# Side-chain substitutions in a minibinder against a Treponema cytoskeletal protein

A site built largely from β-strands poses a twofold chemical problem: its exposed backbone needs hydrogen-bond partners in the proper geometry, and its mixture of hydrophobic and charged side chains needs a complementary surface. The target, a polymer-forming cytoskeletal protein from Treponema, presented such strands alongside loops and a helical segment.

Target sequence: MKKSNKNKEKNVTVLGKETVFDGVMKFSETLQIDGKFNGAIDSQGALIISKTADCRVQYVKAASIVVEGAVAGSLSAVDKVDLKPQSSVRGDITAGRIRIADNVSFEGSVKMIRNSGFTEKNLFSISSGQLKEQLTRQ

Starting 65-residue minibinder: ENYSVPIIKDPKTGIITVKYEGEIYRYQLKEPGSIAYFRTEDFVLIMRKDKDGVNILMVLPEDLQ

A model of the two together, with the target as the first chain:
Amino acid sequence: MKKSNKNKEKNVTVLGKETVFDGVMKFSETLQIDGKFNGAIDSQGALIISKTADCRVQYVKAASIVVEGAVAGSLSAVDKVDLKPQSSVRGDITAGRIRIADNVSFEGSVKMIRNSGFTEKNLFSISSGQLKEQLTRQ
Amino acid sequence: ENYSVPIIKDPKTGIITVKYEGEIYRYQLKEPGSIAYFRTEDFVLIMRKDKDGVNILMVLPEDLQ
Repeated sequence: MKKSNKNKEKNVTVLGKETVFDGVMKFSETLQIDGKFNGAIDSQGALIISKTADCRVQYVKAASIVVEGAVAGSLSAVDKVDLKPQSSVRGDITAGRIRIADNVSFEGSVKMIRNSGFTEKNLFSISSGQLKEQLTRQ
Repeated sequence: ENYSVPIIKDPKTGIITVKYEGEIYRYQLKEPGSIAYFRTEDFVLIMRKDKDGVNILMVLPEDLQ
């Protein structure tokens, strides 16, 4: 069975800087939050929490999550969570892959979605690369 | 079957601290392409430095055979 992955529709919904939203939001395409959000997000699409945003969530579920601003709560992404510079995350992250840029404040637990089919480029690169030292425990 | 691992990343030094079973493990990856592994009996965290960040992936030990 061939899967469909046409996700380049450029429909982006933006909750602007002056928006204060309380509740549960469901969306299927890209949502960008520039304002304050309290509640939960349940989506099959992409979520962008921009630099001006302040989100407090019981949970976020999305295909991918990009964080440029501040988030407190649980983040769950089937594919990727990407923490951009100067972002702040407090809470748990569940994801297939996590990227944490330099200058990011992250405190919480990471729970990886089991993916025996992980991204093939990462595994192949690792197998051709080299084992690195592990700093001593302390 | 997901594994929860507390992680802290220091924004100034870039040091990644992994807390597991009461122990603390620190990793500093400065050069792009550098890779570090946190290995347990049940899972492996793979940390790869790229130009301006760290990618983290969890796999099963058998996936690294």

All structures and outcomes described here came from computational prediction, and none was measured experimentally.

In the starting design, binder strand 1 paired through V5 and I7 with the backbone of target V110 and G108, while strand 6 paired through V54 and I56 with target I100 and I98. Salt bridges joined binder K49 to target D102, and binder D50 and D52 to target R99. Each variant added one substitution to the baseline, the best design up to that point, and was compared with it.

## L57M

L57M, in binder strand 6, left predicted binding about the same. Leucine had only grazed target G96, M112, N115 and F118, whereas methionine rested against R97, F118 and F124. However, the pose shifted, and binder I7 lost its contact with target F106 and its hydrogen bond to G108. These changes may have offset each other, and leucine was retained.

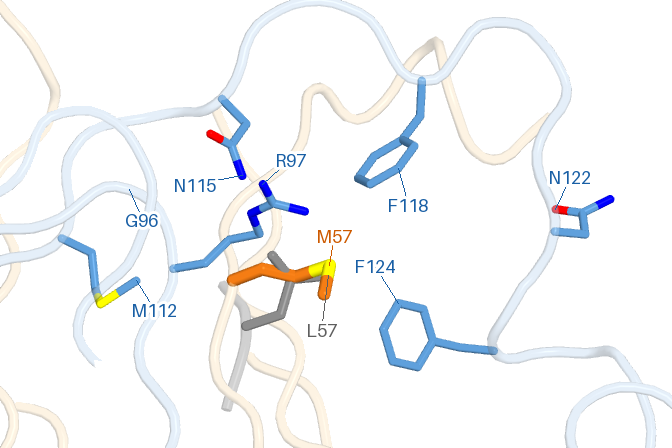
L57M, with the old side chain in gray, the new one in orange, and target residues including R97, F118 and F124 in blue. The close-ups each come from a single predicted structure, whose polar contacts are dashed; the description keeps to bonds found in a majority of the models.

## L64M

The loop substitution L64M was computed to be neutral and was not kept. Leucine had brushed target L123, and methionine found no stable partner, suggesting that this marginal contact contributed little.

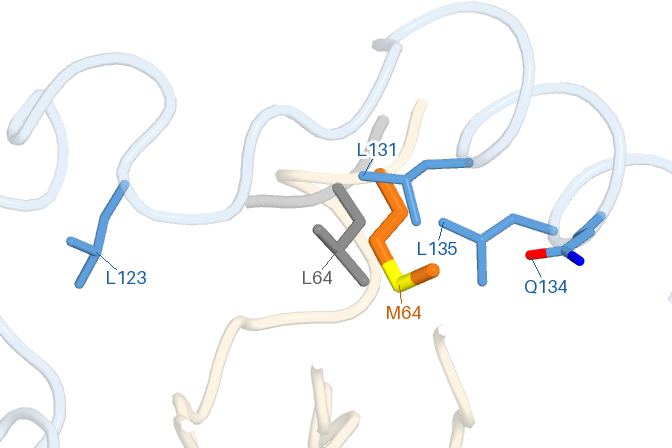
L64M with target L123, L131, Q134 and L135.

## Y3A

Predicted binding was essentially unchanged by Y3A in strand 1. Tyrosine had made only glancing contact with target V110, K111, M112 and R114. In a shifted pose, alanine formed a main-chain hydrogen bond with M112. The ring appeared dispensable, but removing it brought no net gain, so the baseline stood.

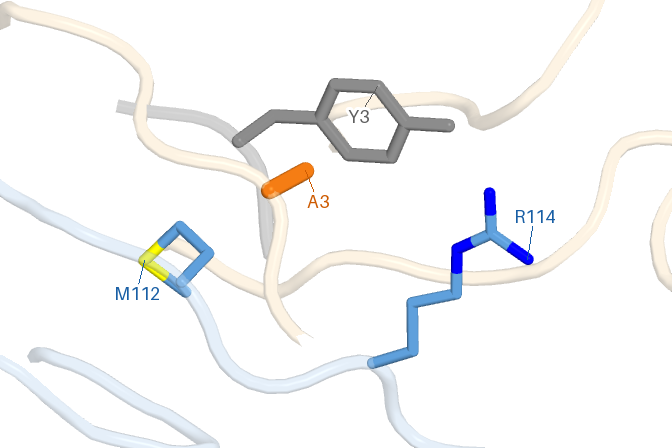
Y3A with target M112 and R114.

## Y25E

Y25E, in strand 3, made predicted binding much stronger. Tyrosine had lightly touched target R137, and glutamate held no steady target contact, so a direct salt bridge did not explain the result. The pose shifted, bringing binder K9 against target D102, binder I56 against target I100, and binder L64 against target L135. The benefit may have come from this repositioning. The variant became the baseline.

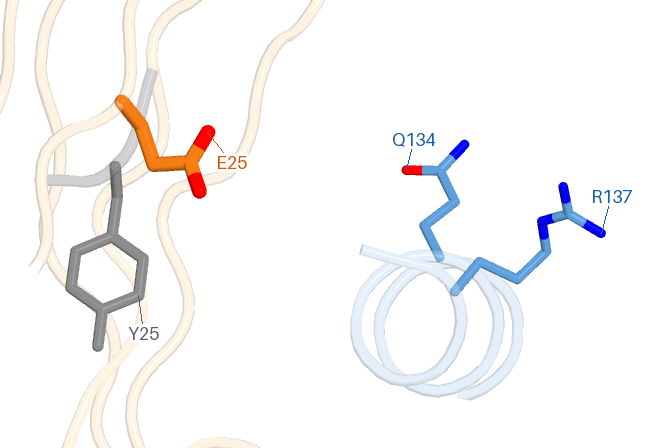
Y25E with target Q134 and R137.

## I7L

I7L, in strand 1, made no appreciable difference to predicted binding. Both isomers lay against target F106 and V110 and kept the backbone hydrogen bond to G108. This hydrophobic patch apparently accepted either branching pattern, and isoleucine stayed.

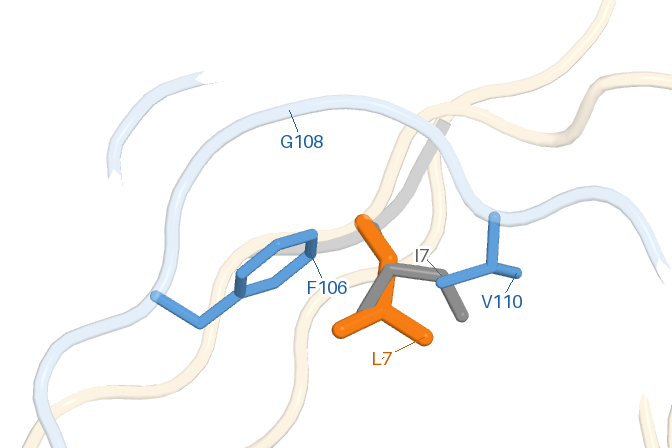
I7L with target F106, G108 and V110.

## P11Y

P11Y was computed to be strongly unfavorable. Proline, in the loop after strand 1, had nestled against target V104 and S105, while tyrosine only skimmed D102 and V104. Binder I7, I8 and K9 lost their respective packing against target F106, E107 and D102, and new contacts at binder Y3 and L57 did not compensate. Proline was retained; its compact, rigid ring probably helped seat the adjoining strand.

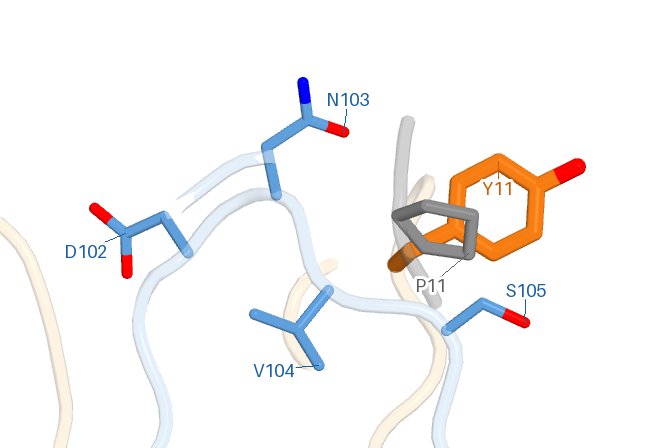
P11Y with target D102, N103, V104 and S105.

## A36Y

With A36Y in strand 4, predicted binding was much weaker, and the variant was discarded. Neither residue made steady contact with the target, so the contacts did not explain the loss. One possibility is that the large ring disturbed the binder's own fold.

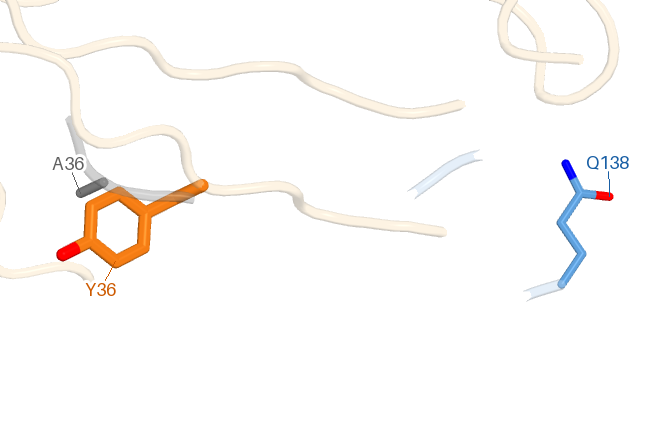
A36Y with target Q138.

## V44I

V44I, in strand 5, was computed to be unfavorable. Valine had contacted target L135, whereas isoleucine had no lasting partner, although binder D52 gained packing against target R99. Even one extra carbon may have spoiled the local hydrophobic fit, and valine was kept.

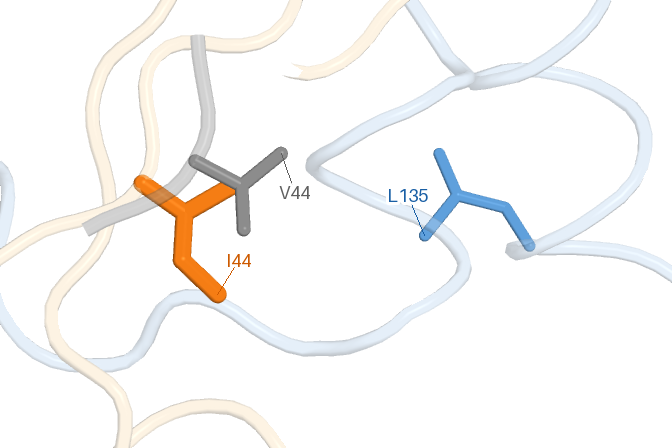
V44I with target L135.

## Y37V

Y37V, in strand 4, weakened predicted binding considerably and was not adopted. Tyrosine had spanned target Q134 and L135, but the shorter valine reached only L135. Binder Y3, I35 and I46 gained contacts, yet strand 1 lost its packing against target F106 and E107 and its hydrogen bond to G108. The aromatic ring may therefore have supported the interface beyond its immediate neighbors.

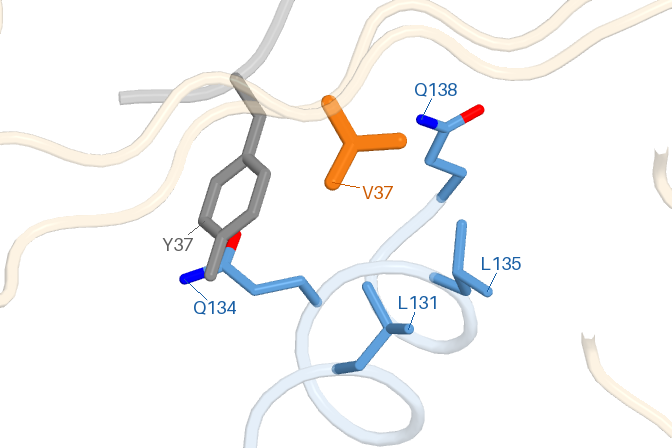
Y37V with target L131, Q134, L135 and Q138.

## Y3I

Predicted binding was weaker with Y3I, and tyrosine remained. Both side chains made only faint contact with target V110, K111 and M112, and binder S4 gained a contact with K111, leaving the decline unexplained. Since alanine had been tolerated on the earlier baseline, the branched shape of isoleucine seemed a likelier cause than loss of the ring.

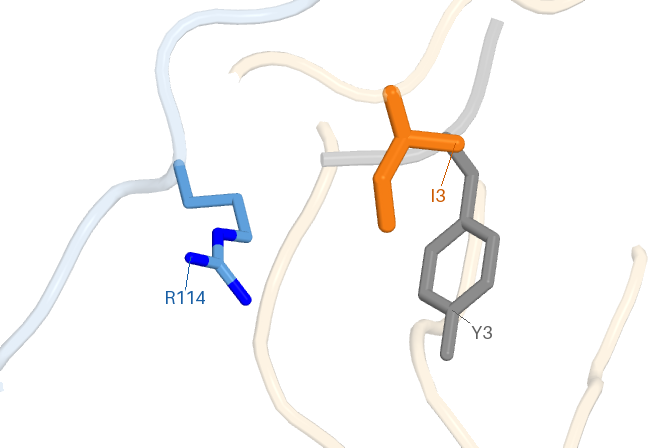
Y3I with target R114.

## V5A

The strand 1 substitution V5A was computed to be highly unfavorable. The backbone hydrogen bond to target V110 persisted, and binder E62 even gained a salt bridge with target R114, so no lost contact accounted for the result. Valine favors β-structure more than alanine does and may have stabilized the pairing strand. It was retained.

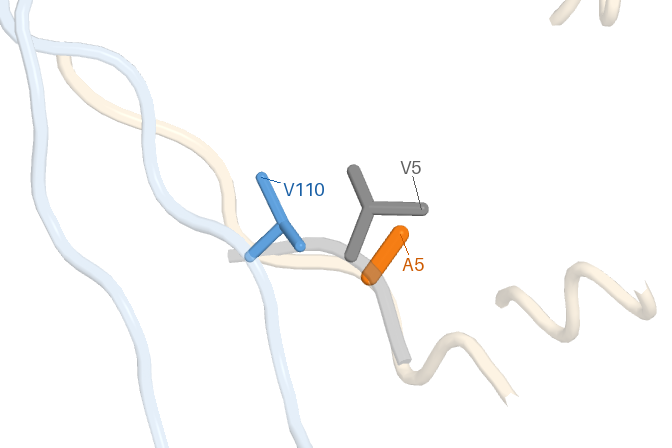
V5A with target V110.

## R48Y

R48Y, in strand 5, gave weaker predicted binding. In this baseline, arginine lay against target F124 and hydrogen-bonded to its backbone; tyrosine met I126 instead, and the pose shifted. Binder P11, D52 and N55 gained contacts, but strand 1 lost packing against target F106 and E107 and a hydrogen bond to the D102 backbone. Accommodating the rigid ring may have pulled that strand out of place. The baseline was unchanged.

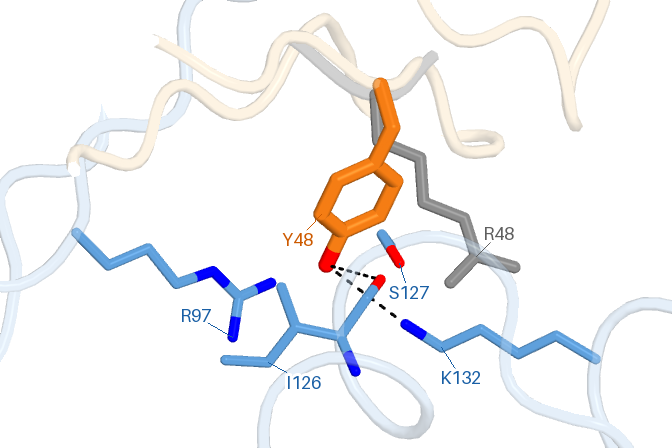
R48Y with target R97, I126, S127 and K132, the old binder overlaid on the new pose.

## P6F

P6F, in strand 1, was computed to be favorable. Proline had scarcely reached target G108 and S109, whereas phenylalanine lay across E107, G108 and S109. Binder K9 also gained a hydrogen bond to the backbone of target V104. Proline lacks an amide hydrogen and fits poorly in regular β-strands, so either its removal or the added ring could have helped. P6F joined Y25E in the baseline.

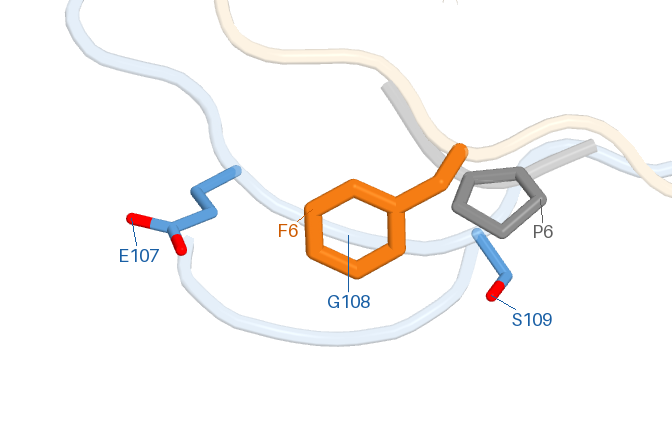
P6F with target E107, G108 and S109.

## K9Y

Predicted binding became far weaker with K9Y in strand 1. Tyrosine preserved the packing against target I100 and the main-chain pairing with F106, but lost lysine's hydrogen bonds to the backbone of A101, D102 and V104. A flexible chain ending in an ammonium group can serve several carbonyls at once, which probably suited this target loop better than a phenol did. Lysine stayed.

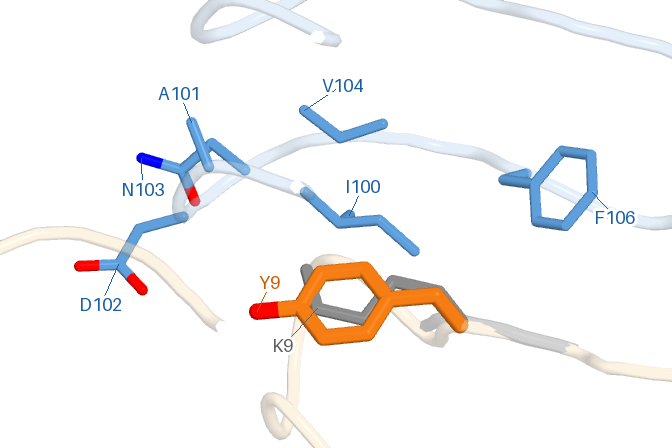
K9Y with target residues including I100, A101, D102, V104 and F106.

## I56R

I56R, in strand 6, was computed to be severely unfavorable and was dropped. Isoleucine had paired with the backbone of target I98, but the variant could not be placed reliably, leaving arginine's contacts unknown. A long, charged side chain was plausibly incompatible with the hydrophobic surroundings of target I98 and I100.

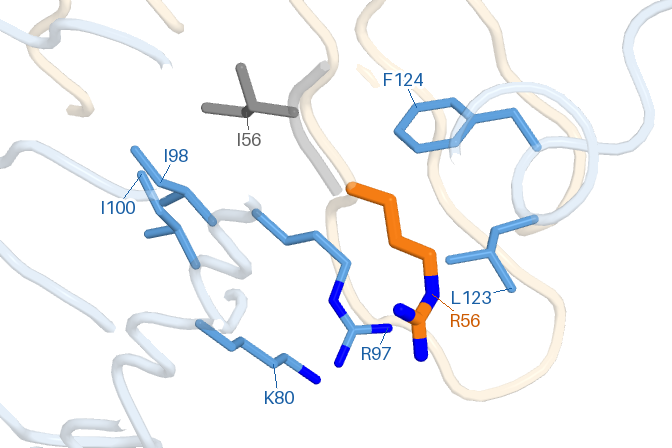
The I56R variant overlaid on the earlier pose, with target residues including R97, I98 and I100.

## R48I

Predicted binding was stronger with R48I. Arginine had no steady target contact in the current baseline, whereas isoleucine fitted against L123, I126 and S127 of the target helix. Binder I35 and N55 gained contacts with target L123 and I126, respectively, and binder E1 formed a salt bridge with target R114, although binder Y37 lost target Q134. A compact aliphatic group appeared to suit this helical face better than arginine or tyrosine. The substitution was carried forward with Y25E/P6F.

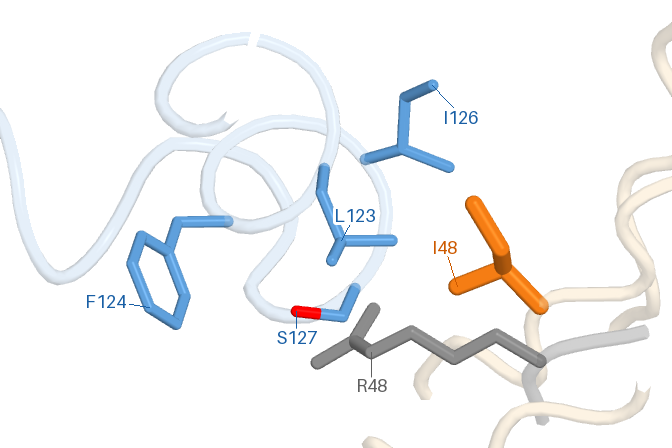
R48I with target L123, F124, I126 and S127.

## F6P

The reversion F6P made predicted binding much weaker. Proline kept none of phenylalanine's contacts with target E107, G108 and S109, and the pose shifted. Binder Y20 now met target G96, R97 and R114, while binder E1 lost its salt bridge to R114 and binder N2 left target K111 and I113. This was consistent with proline disrupting strand 1, and phenylalanine was kept.

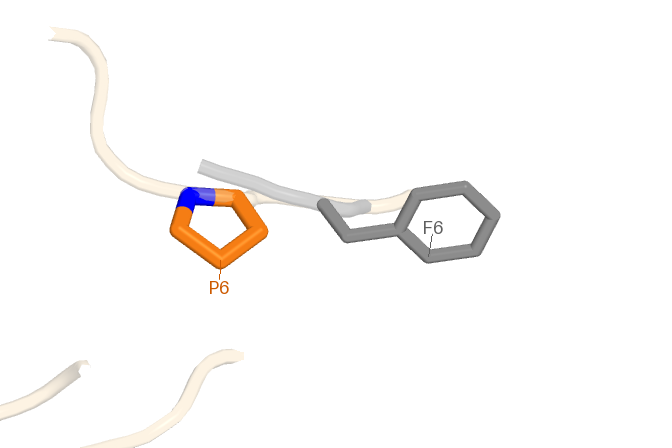
F6P, with the old binder overlaid on the new pose and no target residue near enough to be drawn.

## F6I

F6I left predicted binding about level with the baseline. Isoleucine only grazed target G108 and S109, where phenylalanine had covered both along with E107, and binder N2 lost its contact with target I113. Tolerance of these losses suggested that avoiding proline mattered more at position 6 than aromatic packing did. The baseline retained phenylalanine.

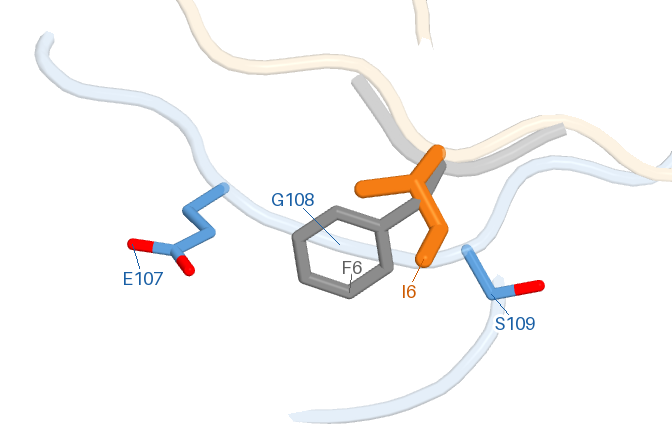
F6I with target E107, G108 and S109.

## L60K

The loop substitution L60K was computed to be roughly neutral and was not adopted. Lysine rested against target R114 as leucine had, presumably through its hydrocarbon stem. The salt bridge between binder E1 and target R114 disappeared without an evident penalty.

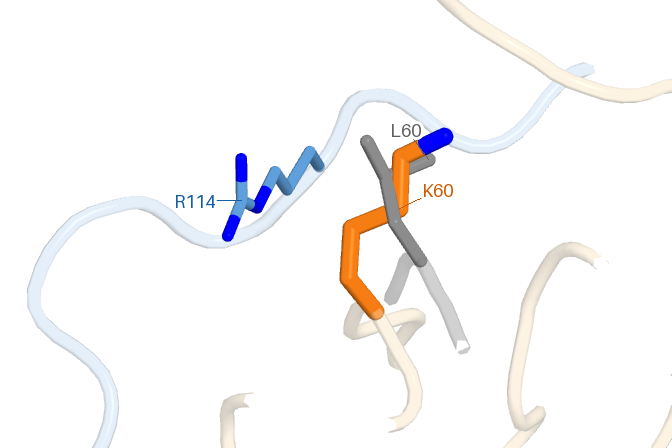
L60K with target R114.

## P6F/Y25E/R48I

The best design overall carried P6F/Y25E/R48I. Its predicted binding was much stronger than that of the starting design, and its interface was modelled with confidence.

Final sequence: ENYSVFIIKDPKTGIITVKYEGEIERYQLKEPGSIAYFRTEDFVLIMIKDKDGVNILMVLPEDLQ

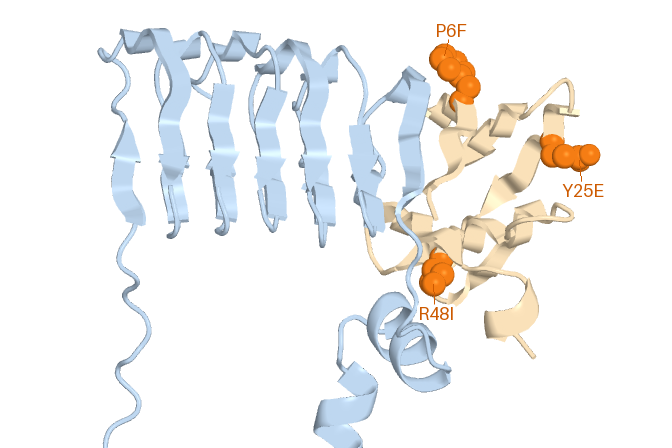
The final complex, with the target in pale blue, the binder in pale orange and the P6F/Y25E/R48I side chains as orange spheres.

## What the predictions favored

The predictions favored a binder that paired with both target strands: binder Y3, V5, I7 and K9 along target M112, V110, G108 and F106, and binder V54 and I56 along target I100 and I98. In and near binder strand 1, the preferred residues were valine at 5, phenylalanine or isoleucine at 6, isoleucine or leucine at 7, lysine at 9 to engage the target's loop carbonyls, and proline at 11.

Elsewhere on the binder, the target helix was best matched by a compact hydrophobic residue at 48, and the region around target L135 by tyrosine at 37 and valine at 44. Glutamate was strongly favored over tyrosine at 25, apparently through an indirect effect. Salt bridges to target R99 and D102 persisted but were not directly tested, while binder positions 57, 60 and 64 tolerated the substitutions tried.

The predictions argued against proline at binder position 6, arginine at 56, shortening to alanine at 5 or valine at 37, isoleucine at 3 or 44, and tyrosine at 9, 11, 36 or 48. Added contacts alone were a poor guide, since several unfavorable variants gained them while loosening strand 1.